The target is a rhodanese domain-containing protein from Silvanigrellales.

Target sequence: MKKSEITIDEFALLKERNAKILIVDVREEWEYEVAHLPQSFLLTEKNFEQTVANSKNVECVIVVCHHGLRSMNATLYLRENGVGNARSLKGGIDAYSAKLDNSVPRY

Starting nanobody, numbered sequentially rather than by an antibody scheme: QLQLVESGGGLVQAGGSLRLSCTASGSADSMGWFRQGPGKEREFVAYINRDGTITYYADSVKGRFTISRDNAKNTLYLQMNSLKSEDTAVYYCAALNRREIHKEVWGKGTRVTVSS

A model of the two together, with the target as the first chain:
Amino acid sequence: MKKSEITIDEFALLKERNAKILIVDVREEWEYEVAHLPQSFLLTEKNFEQTVANSKNVECVIVVCHHGLRSMNATLYLRENGVGNARSLKGGIDAYSAKLDNSVPRY
Amino acid sequence: QLQLVESGGGLVQAGGSLRLSCTASGSADSMGWFRQGPGKEREFVAYINRDGTITYYADSVKGRFTISRDNAKNTLYLQMNSLKSEDTAVYYCAALNRREIHKEVWGKGTRVTVSS
């Protein structure tokens, strides 16, 4: 079974080499409105099946929440439902903002 | 809104066993356990799918902890064996439904203290 977590450093390497990825946000809609990773989209019941289909065309599906806790259950759920390449971003958007891109607000 | 209540925490000596329970107010697609030790960030412990056929464990607890669920009772369990001092934590139940995938639900936690 592939590793279910990805660190900020590993994520940075994916972006540096322009890997094909999806970035799905599993927070509440208001949290997404406040701040989110560039090119990410909010995962909903409505777009779930399309996300599963699209996951087959990318190297990795990065699952993000605020601190990397909520995204772990969601990652394992996604893997069970056909997204075998789902990985939870350790430290979430907070760690991303702190370590990679301080233009993304921290809250 | 789904509500989760953990129970079964307490004081136990190293090498001992303890079983945690989490009662949900309704059904959930997947459930899991998380924990937060003193001065540490909350961390993943275990996951179980709806019918219990798929489980996943953190490396630190593999072989010692067993997650299970009884869907007739909407109850999640964590059997903890061979407890170590590093297992001391508040243990939280979490649940997820596809309909509200962006809105994972957590319990308030139950404290486990492992003494040497």

All structures and binding effects here come from computation, not from measurement.

The Y56→V/H102→G candidate is predicted to be a stronger binder than the starting nanobody. Valine rests against the target's L76 just as tyrosine does. At 102, a histidine lying on the target's E28 gives way to a glycine that only grazes the V26–E28 loop and R70, while the binder's I101 trades the target's T44 and Y77 for V26. Glycine may let the binder loop settle more comfortably, but the two mutations cannot be credited separately. Both go into the running best.

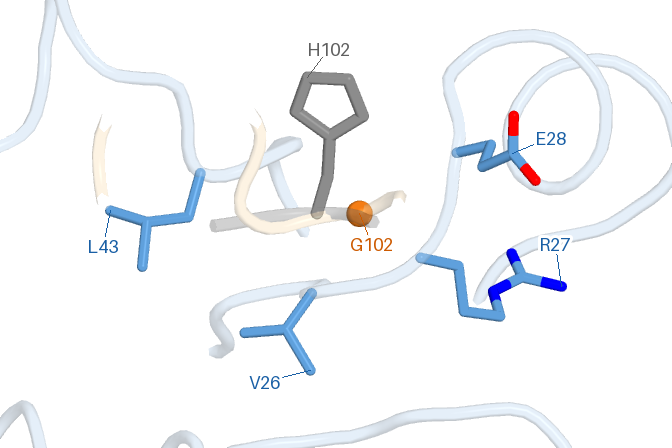
H102→G, with the old side chain in gray, the new residue in orange and the target's V26, R27, E28 and L43 in blue. These views use one predicted model apiece and draw its polar contacts as dashes; the text counts only contacts that most of the models share.

Binding by the D29→I/I54→K candidate is predicted to trail the running best by a long way. Beforehand, the binder's D29 lies against the target's Y77, and its I54 against the target's E80. Lysine might seem a natural partner for that glutamate, but the candidate cannot be placed reliably on the target, so there are no new contacts to interpret.

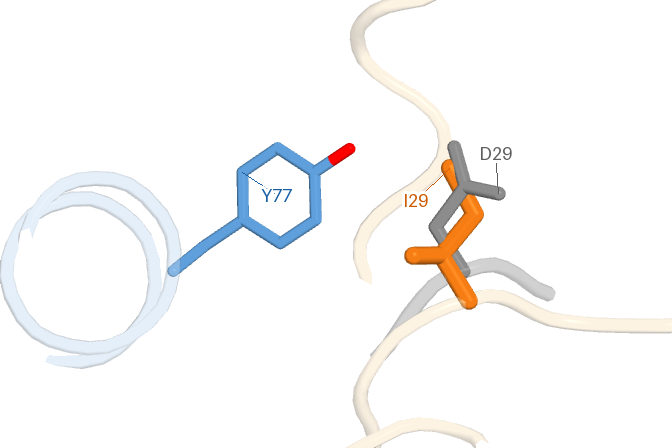
D29→I beside the target's Y77.

For Y47→K/L96→S, the predicted strength of binding shrinks sharply. The binder's Y47 covers the target's N73, L76 and Y77 and hydrogen bonds to E80, while its L96 covers N73, A74 and Y77 on the same helix. No trustworthy complex emerges with the replacements. Probably a flexible charged chain and a small polar one together leave too little nonpolar surface against that helix.

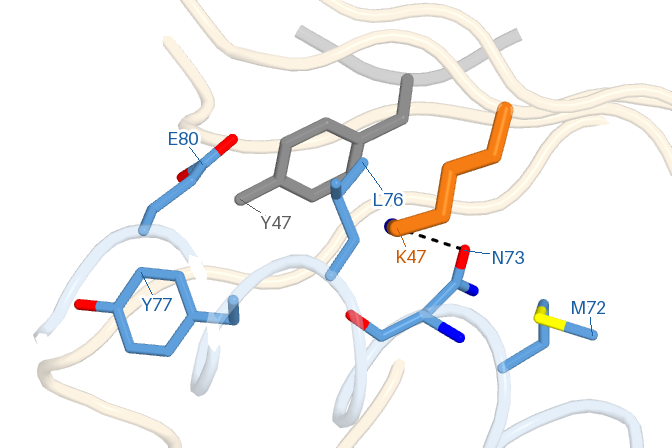
Y47→K with the target's M72, N73, L76, Y77 and E80.

The K103→N candidate is modelled as a weaker binder than the running best. Lysine lies along the target's E28, whereas the shorter asparagine hardly reaches it. Elsewhere, the binder's F34 and E104 pick up the target's N73, and its Y47 loses the target's Y77. A long, positive side chain plausibly suits the acidic E28, even without a salt bridge.

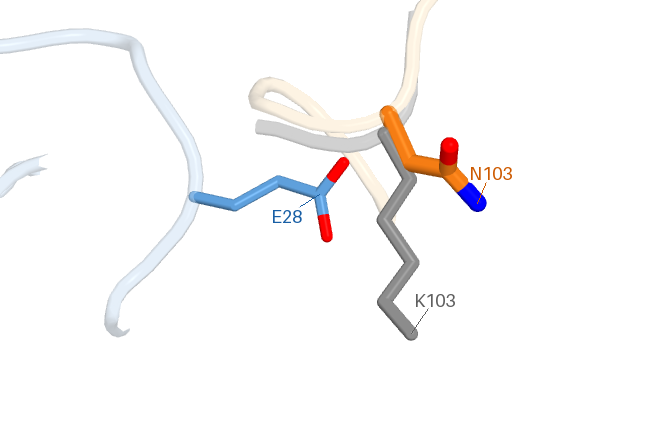
K103→N next to the target's E28.

Computed binding by Y47→W/E104→T surpasses that of the running best. Tryptophan keeps the packing against the target's N73, L76 and Y77, but hydrogen bonds to N73 in place of E80. Threonine sits against the target's R70, as the glutamate does. The broader ring may fit the helix better, though the benefit could also come from position 104. Both mutations are carried forward.

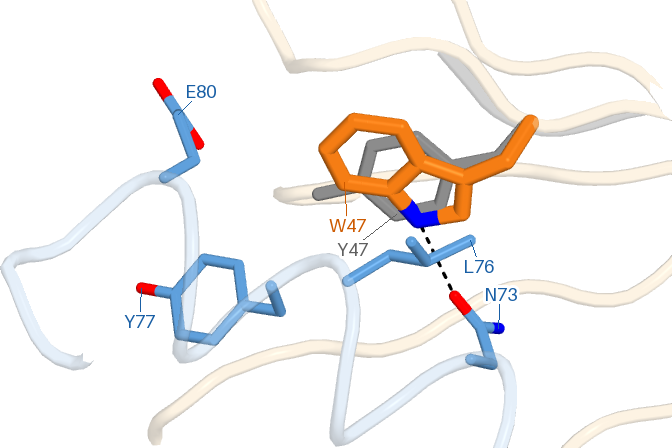
Y47→W against the target's N73, L76, Y77 and E80.

With K103→Y, expected binding falls steeply. The lysine that rests on the target's E28 is replaced by a neutral, rigid ring, and the nanobody no longer has a well-defined position. Taken with the asparagine result, this suggests that the site values lysine's charge or flexible reach.

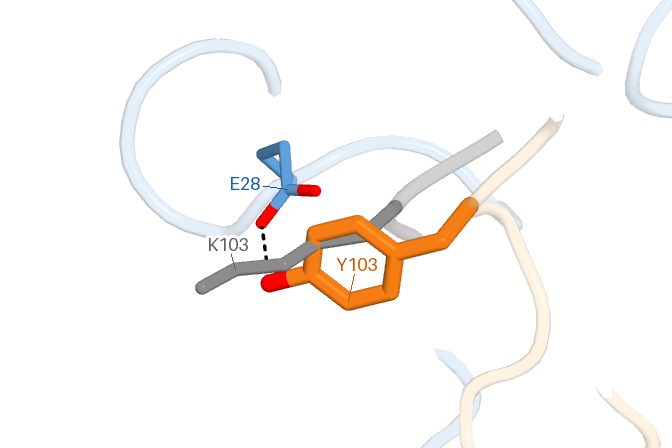
K103→Y near the target's E28.

The V56→I/R98→Y candidate is predicted to be a much weaker binder than the running best. The binder's V56 touches the target's L76, and its R98 lies across the target's F48 and Y77 while forming a salt bridge with E49. The new arrangement is too uncertain to read. Tyrosine cannot supply that ion pair, making it the likelier culprit, though the isoleucine may contribute.

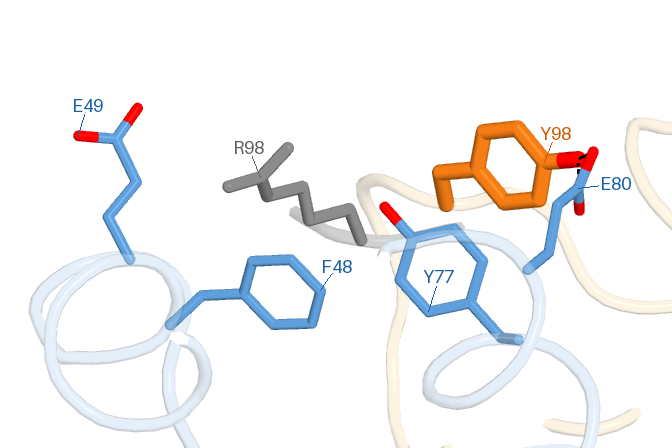
R98→Y among the target's F48, E49, Y77 and E80.

Modelled binding by T104→W lags far behind the running best. Threonine fits against the target's R70, but with tryptophan no dependable binding mode appears. An indole can stack well on arginine, so the trouble may simply be a lack of room.

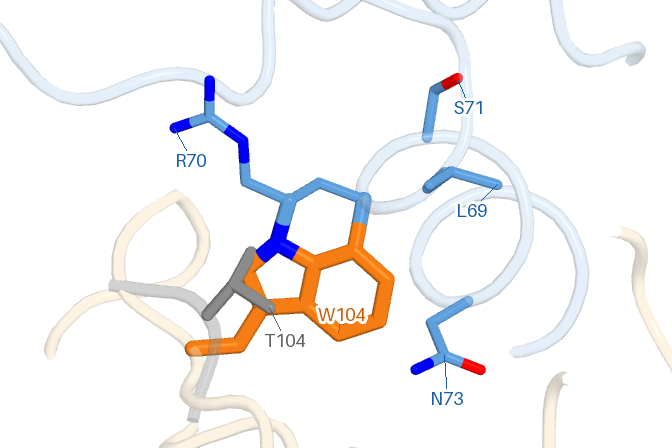
T104→W with the target's L69, R70, S71 and N73.

For S30→D/V56→Y, computed binding strength drops heavily. The binder's S30 hydrogen bonds to the target's N73 and its V56 meets the target's L76, but where their replacements sit is unresolved. Since the starting nanobody accommodates tyrosine at 56, suspicion leans toward aspartate, which puts a charge in place of a small hydroxyl. The pair does not prove it.

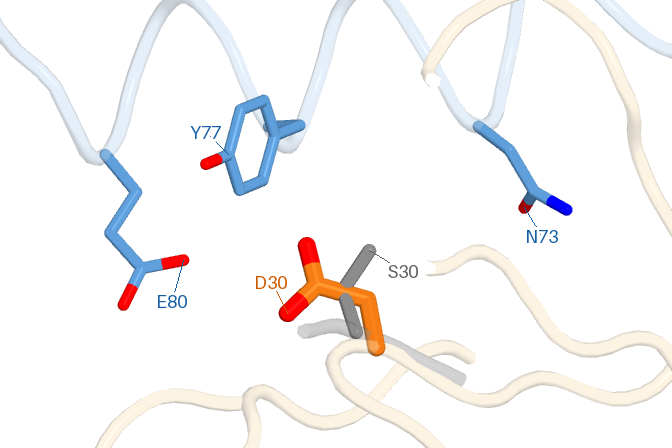
S30→D with the target's N73, Y77 and E80.

The reversion W47→Y is predicted to bind about as well as the running best. Tyrosine still covers the target's L76 and Y77 and recovers its hydrogen bond to E80, while the target's N73 loses its bonds to binder positions 47 and 30. The two rings seem nearly interchangeable in this background, hinting that E104→T matters in the earlier gain. The running best keeps tryptophan.

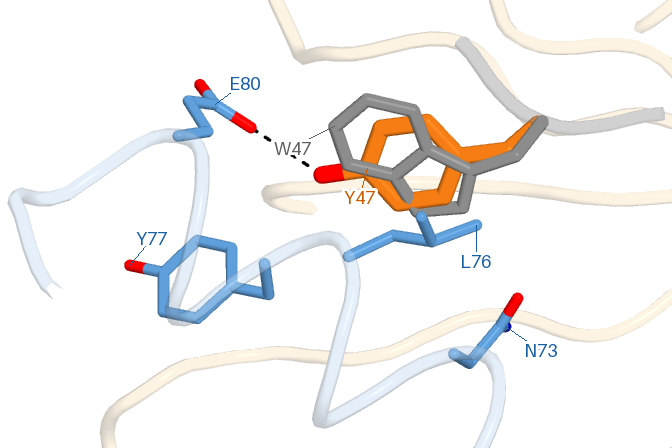
W47→Y alongside the target's N73, L76, Y77 and E80.

Binding by G102→E is expected to fall far short of the running best. Glutamate presses on the target's R27 and E28, which glycine only brushes. The binder's I101 shifts from the target's V26 back to T44 and Y77, its partners when 102 is histidine, and the binder's W47 loses Y77. A sizeable side chain here seems to displace the loop, and an acid beside E28 may add repulsion.

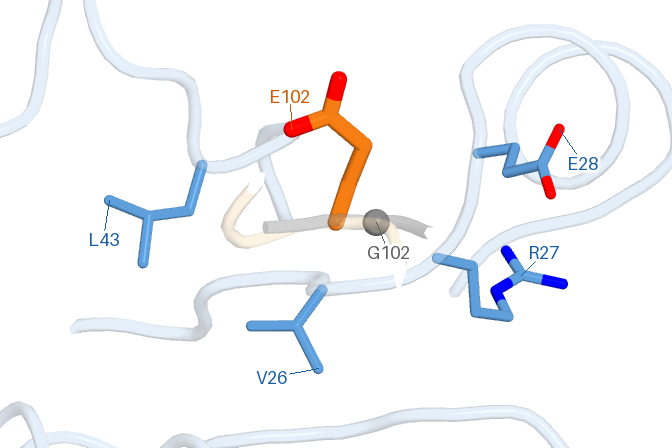
G102→E by the target's V26, R27, E28 and L43.

For A94→N, the predicted strength of binding grows. Alanine scarcely reaches the target's N73, whereas asparagine hydrogen bonds to it, with no other contacts changing. Amides pair well because each can both donate and accept, and this added bond is the likely source of the gain. N94 joins the running best.

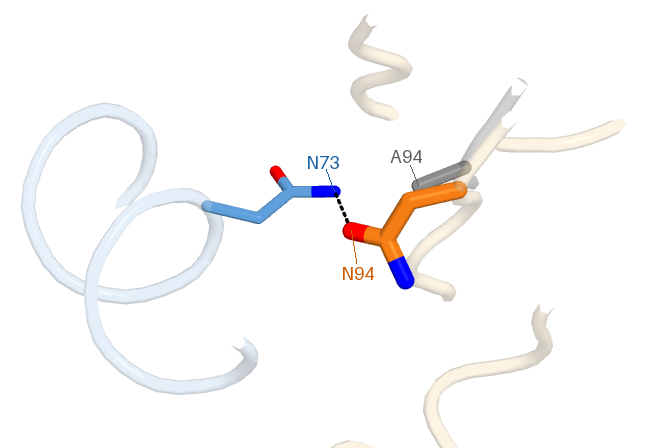
A94→N and the target's N73.

The S30→V/L96→Y candidate is computed to be a far weaker binder than the running best. The binder's S30 bonds to the target's N73 and touches Y77, and its L96 nestles against the target's N73, A74 and Y77. The mutant finds no convincing placement. Valine removes a hydroxyl and tyrosine adds bulk at the same stretch of helix, and either could spoil the fit.

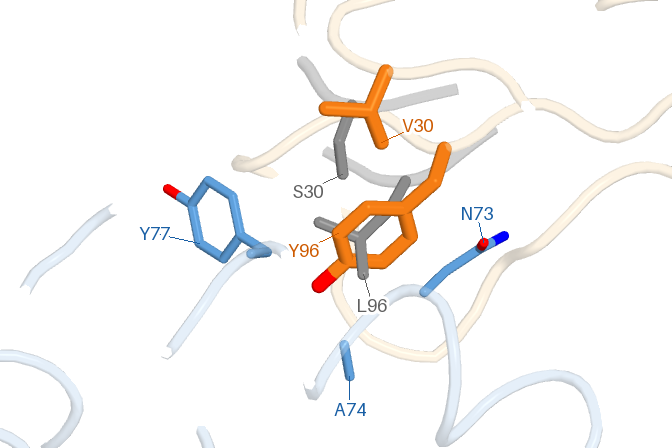
S30→V/L96→Y with the target's N73, A74 and Y77.

With N94 now present, binding by W47→Y is predicted to trail the running best. Tryptophan spans the target's N73, L76, Y77 and E80 and bonds to N73. Tyrosine covers N73, L76 and Y77 but bonds to E80 and the backbone of Y77, and the binder's T104 comes off the target's R70. The same swap is neutral before A94→N, so the preference for tryptophan appears to depend on its surroundings.

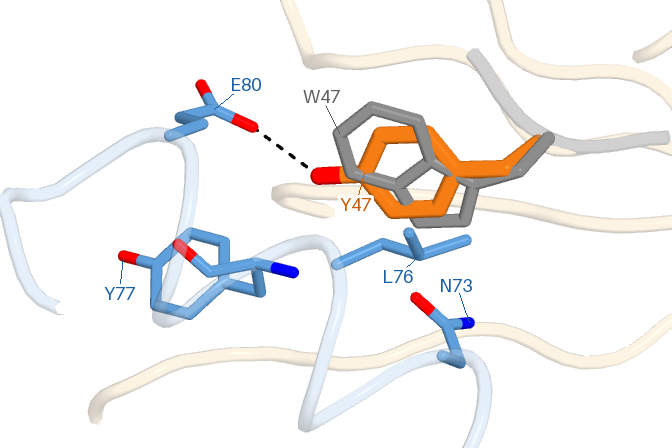
W47→Y shown with the target's N73, L76, Y77 and E80.

For W47→Y/R98→I, modelled binding weakens greatly. Tyrosine again bonds to the target's E80 instead of N73, and here loses Y77. Isoleucine keeps arginine's contacts with the target's F48 and Y77 but gives up E45 and the E49 salt bridge, while the binder's I101 slips off F48. The loss exceeds that from W47→Y alone, suggesting that nonpolar contact at 98 is not enough.

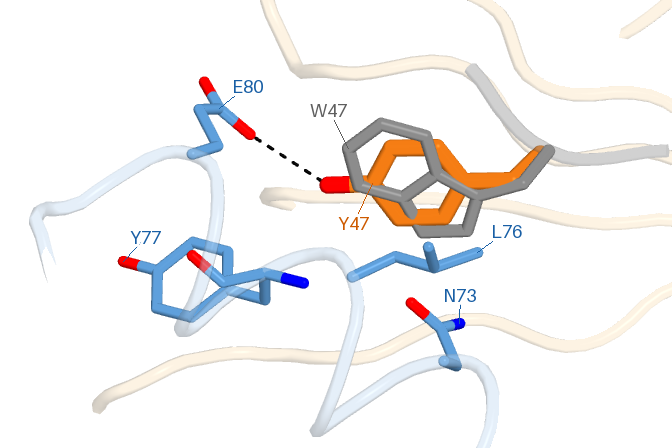
W47→Y amid the target's N73, L76, Y77 and E80.

The D29→F candidate is expected to be a much poorer binder than the running best. Phenylalanine touches the target's Y77, as aspartate does, so the local contact explains little. However, the binder's W47 loses the target's Y77 and E80, and its L96 loses the target's N73. The larger ring may nudge the helix away from these central side chains.

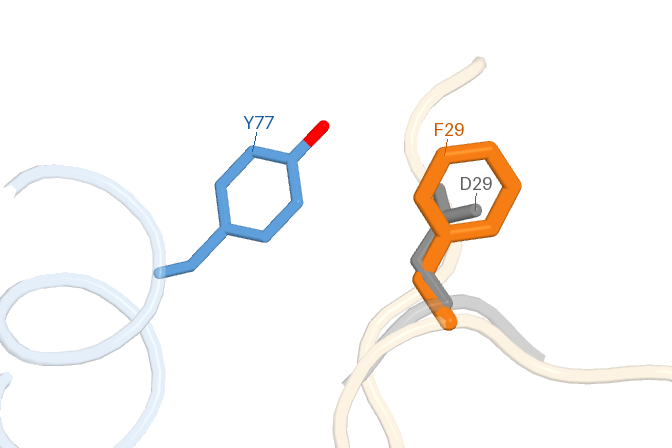
D29→F next to the target's Y77.

Predicted binding by R98→N falls far below that of the running best. Arginine reaches the target's E45, F48 and Y77 and pairs with E49, while asparagine makes no lasting contact. The binder's loop rearranges as well: L96, R99 and I101 lose the target's A74, E45 and V26 respectively, and the binder's E100 approaches the like-charged target E28. Although I101 finds E45 and the binder's K103 finds V26, this single mutation suggests that arginine anchors the loop.

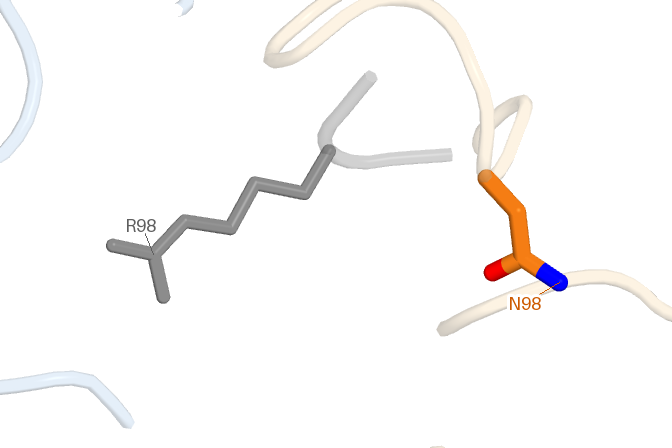
R98→N, with the old binder laid onto the new pose and no target residue near enough to draw.

For I54→Y/R98→T, computed binding strength shrinks drastically. Tyrosine keeps isoleucine's contact with the target's E80, but threonine holds none of arginine's partners. The loop shifts much as it does with asparagine, again bringing the binder's E100 near the target's E28. That resemblance points to position 98 as the main cause, leaving the effect of tyrosine unknown.

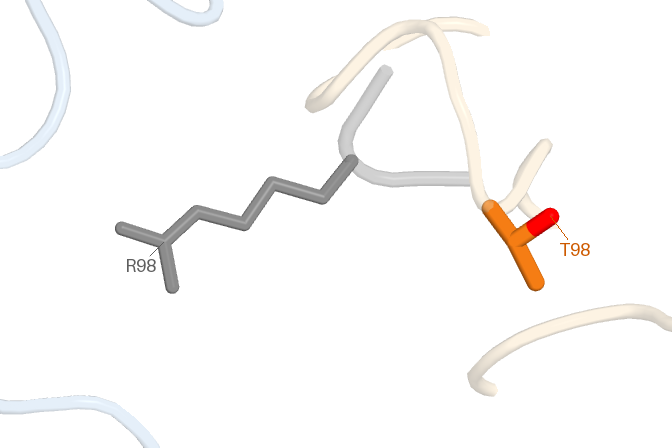
R98→T, with the old binder superimposed on the new pose and no target residue within drawing range.

The I54→V candidate is predicted to be essentially no different from the running best in binding. Both side chains lean on the target's E80, so isoleucine's extra carbon seems to add little. The running best retains I54.

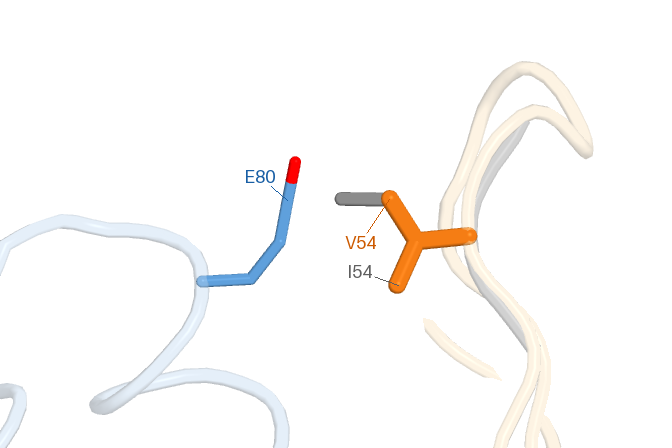
I54→V beside the target's E80.

The best design overall carries Y47→W/Y56→V/A94→N/H102→G/E104→T. It is predicted to bind far more strongly than the starting nanobody, and its interface is modelled with confidence.

Final sequence: QLQLVESGGGLVQAGGSLRLSCTASGSADSMGWFRQGPGKEREFVAWINRDGTITVYADSVKGRFTISRDNAKNTLYLQMNSLKSEDTAVYYCNALNRREIGKTVWGKGTRVTVSS

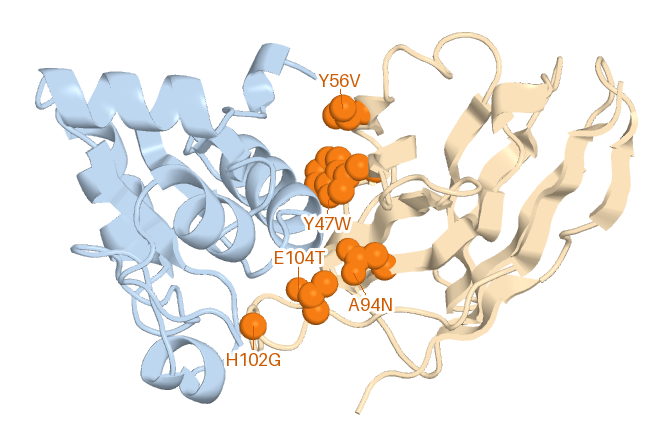
The whole final complex, with the target in pale blue, the binder in pale orange and side chains that differ from the start as orange spheres.

The predictions favor a binder that covers the target's helix from L69 to E80 with nonpolar side chains while offering hydrogen bonds to N73. On the binder, that means tryptophan at 47 and leucine at 96, with neutral polar partners for N73 at S30 and N94. The binder's F34, F44 and W106 extend the packing, though their importance is untested. Beyond that helix, the predictions favor arginine at 98, long enough to cross the target's F48 and Y77 and pair with E49, and lysine at 103 beside the target's E28.

Small residues do well at binder positions 102 and 104, glycine and threonine respectively, while valine serves at 56 and either isoleucine or valine at 54. The changes to avoid, by these predictions, are replacing the binder's R98 or K103, putting an acid at 102 next to the target's E28, and introducing a large aromatic ring at 29 or 104.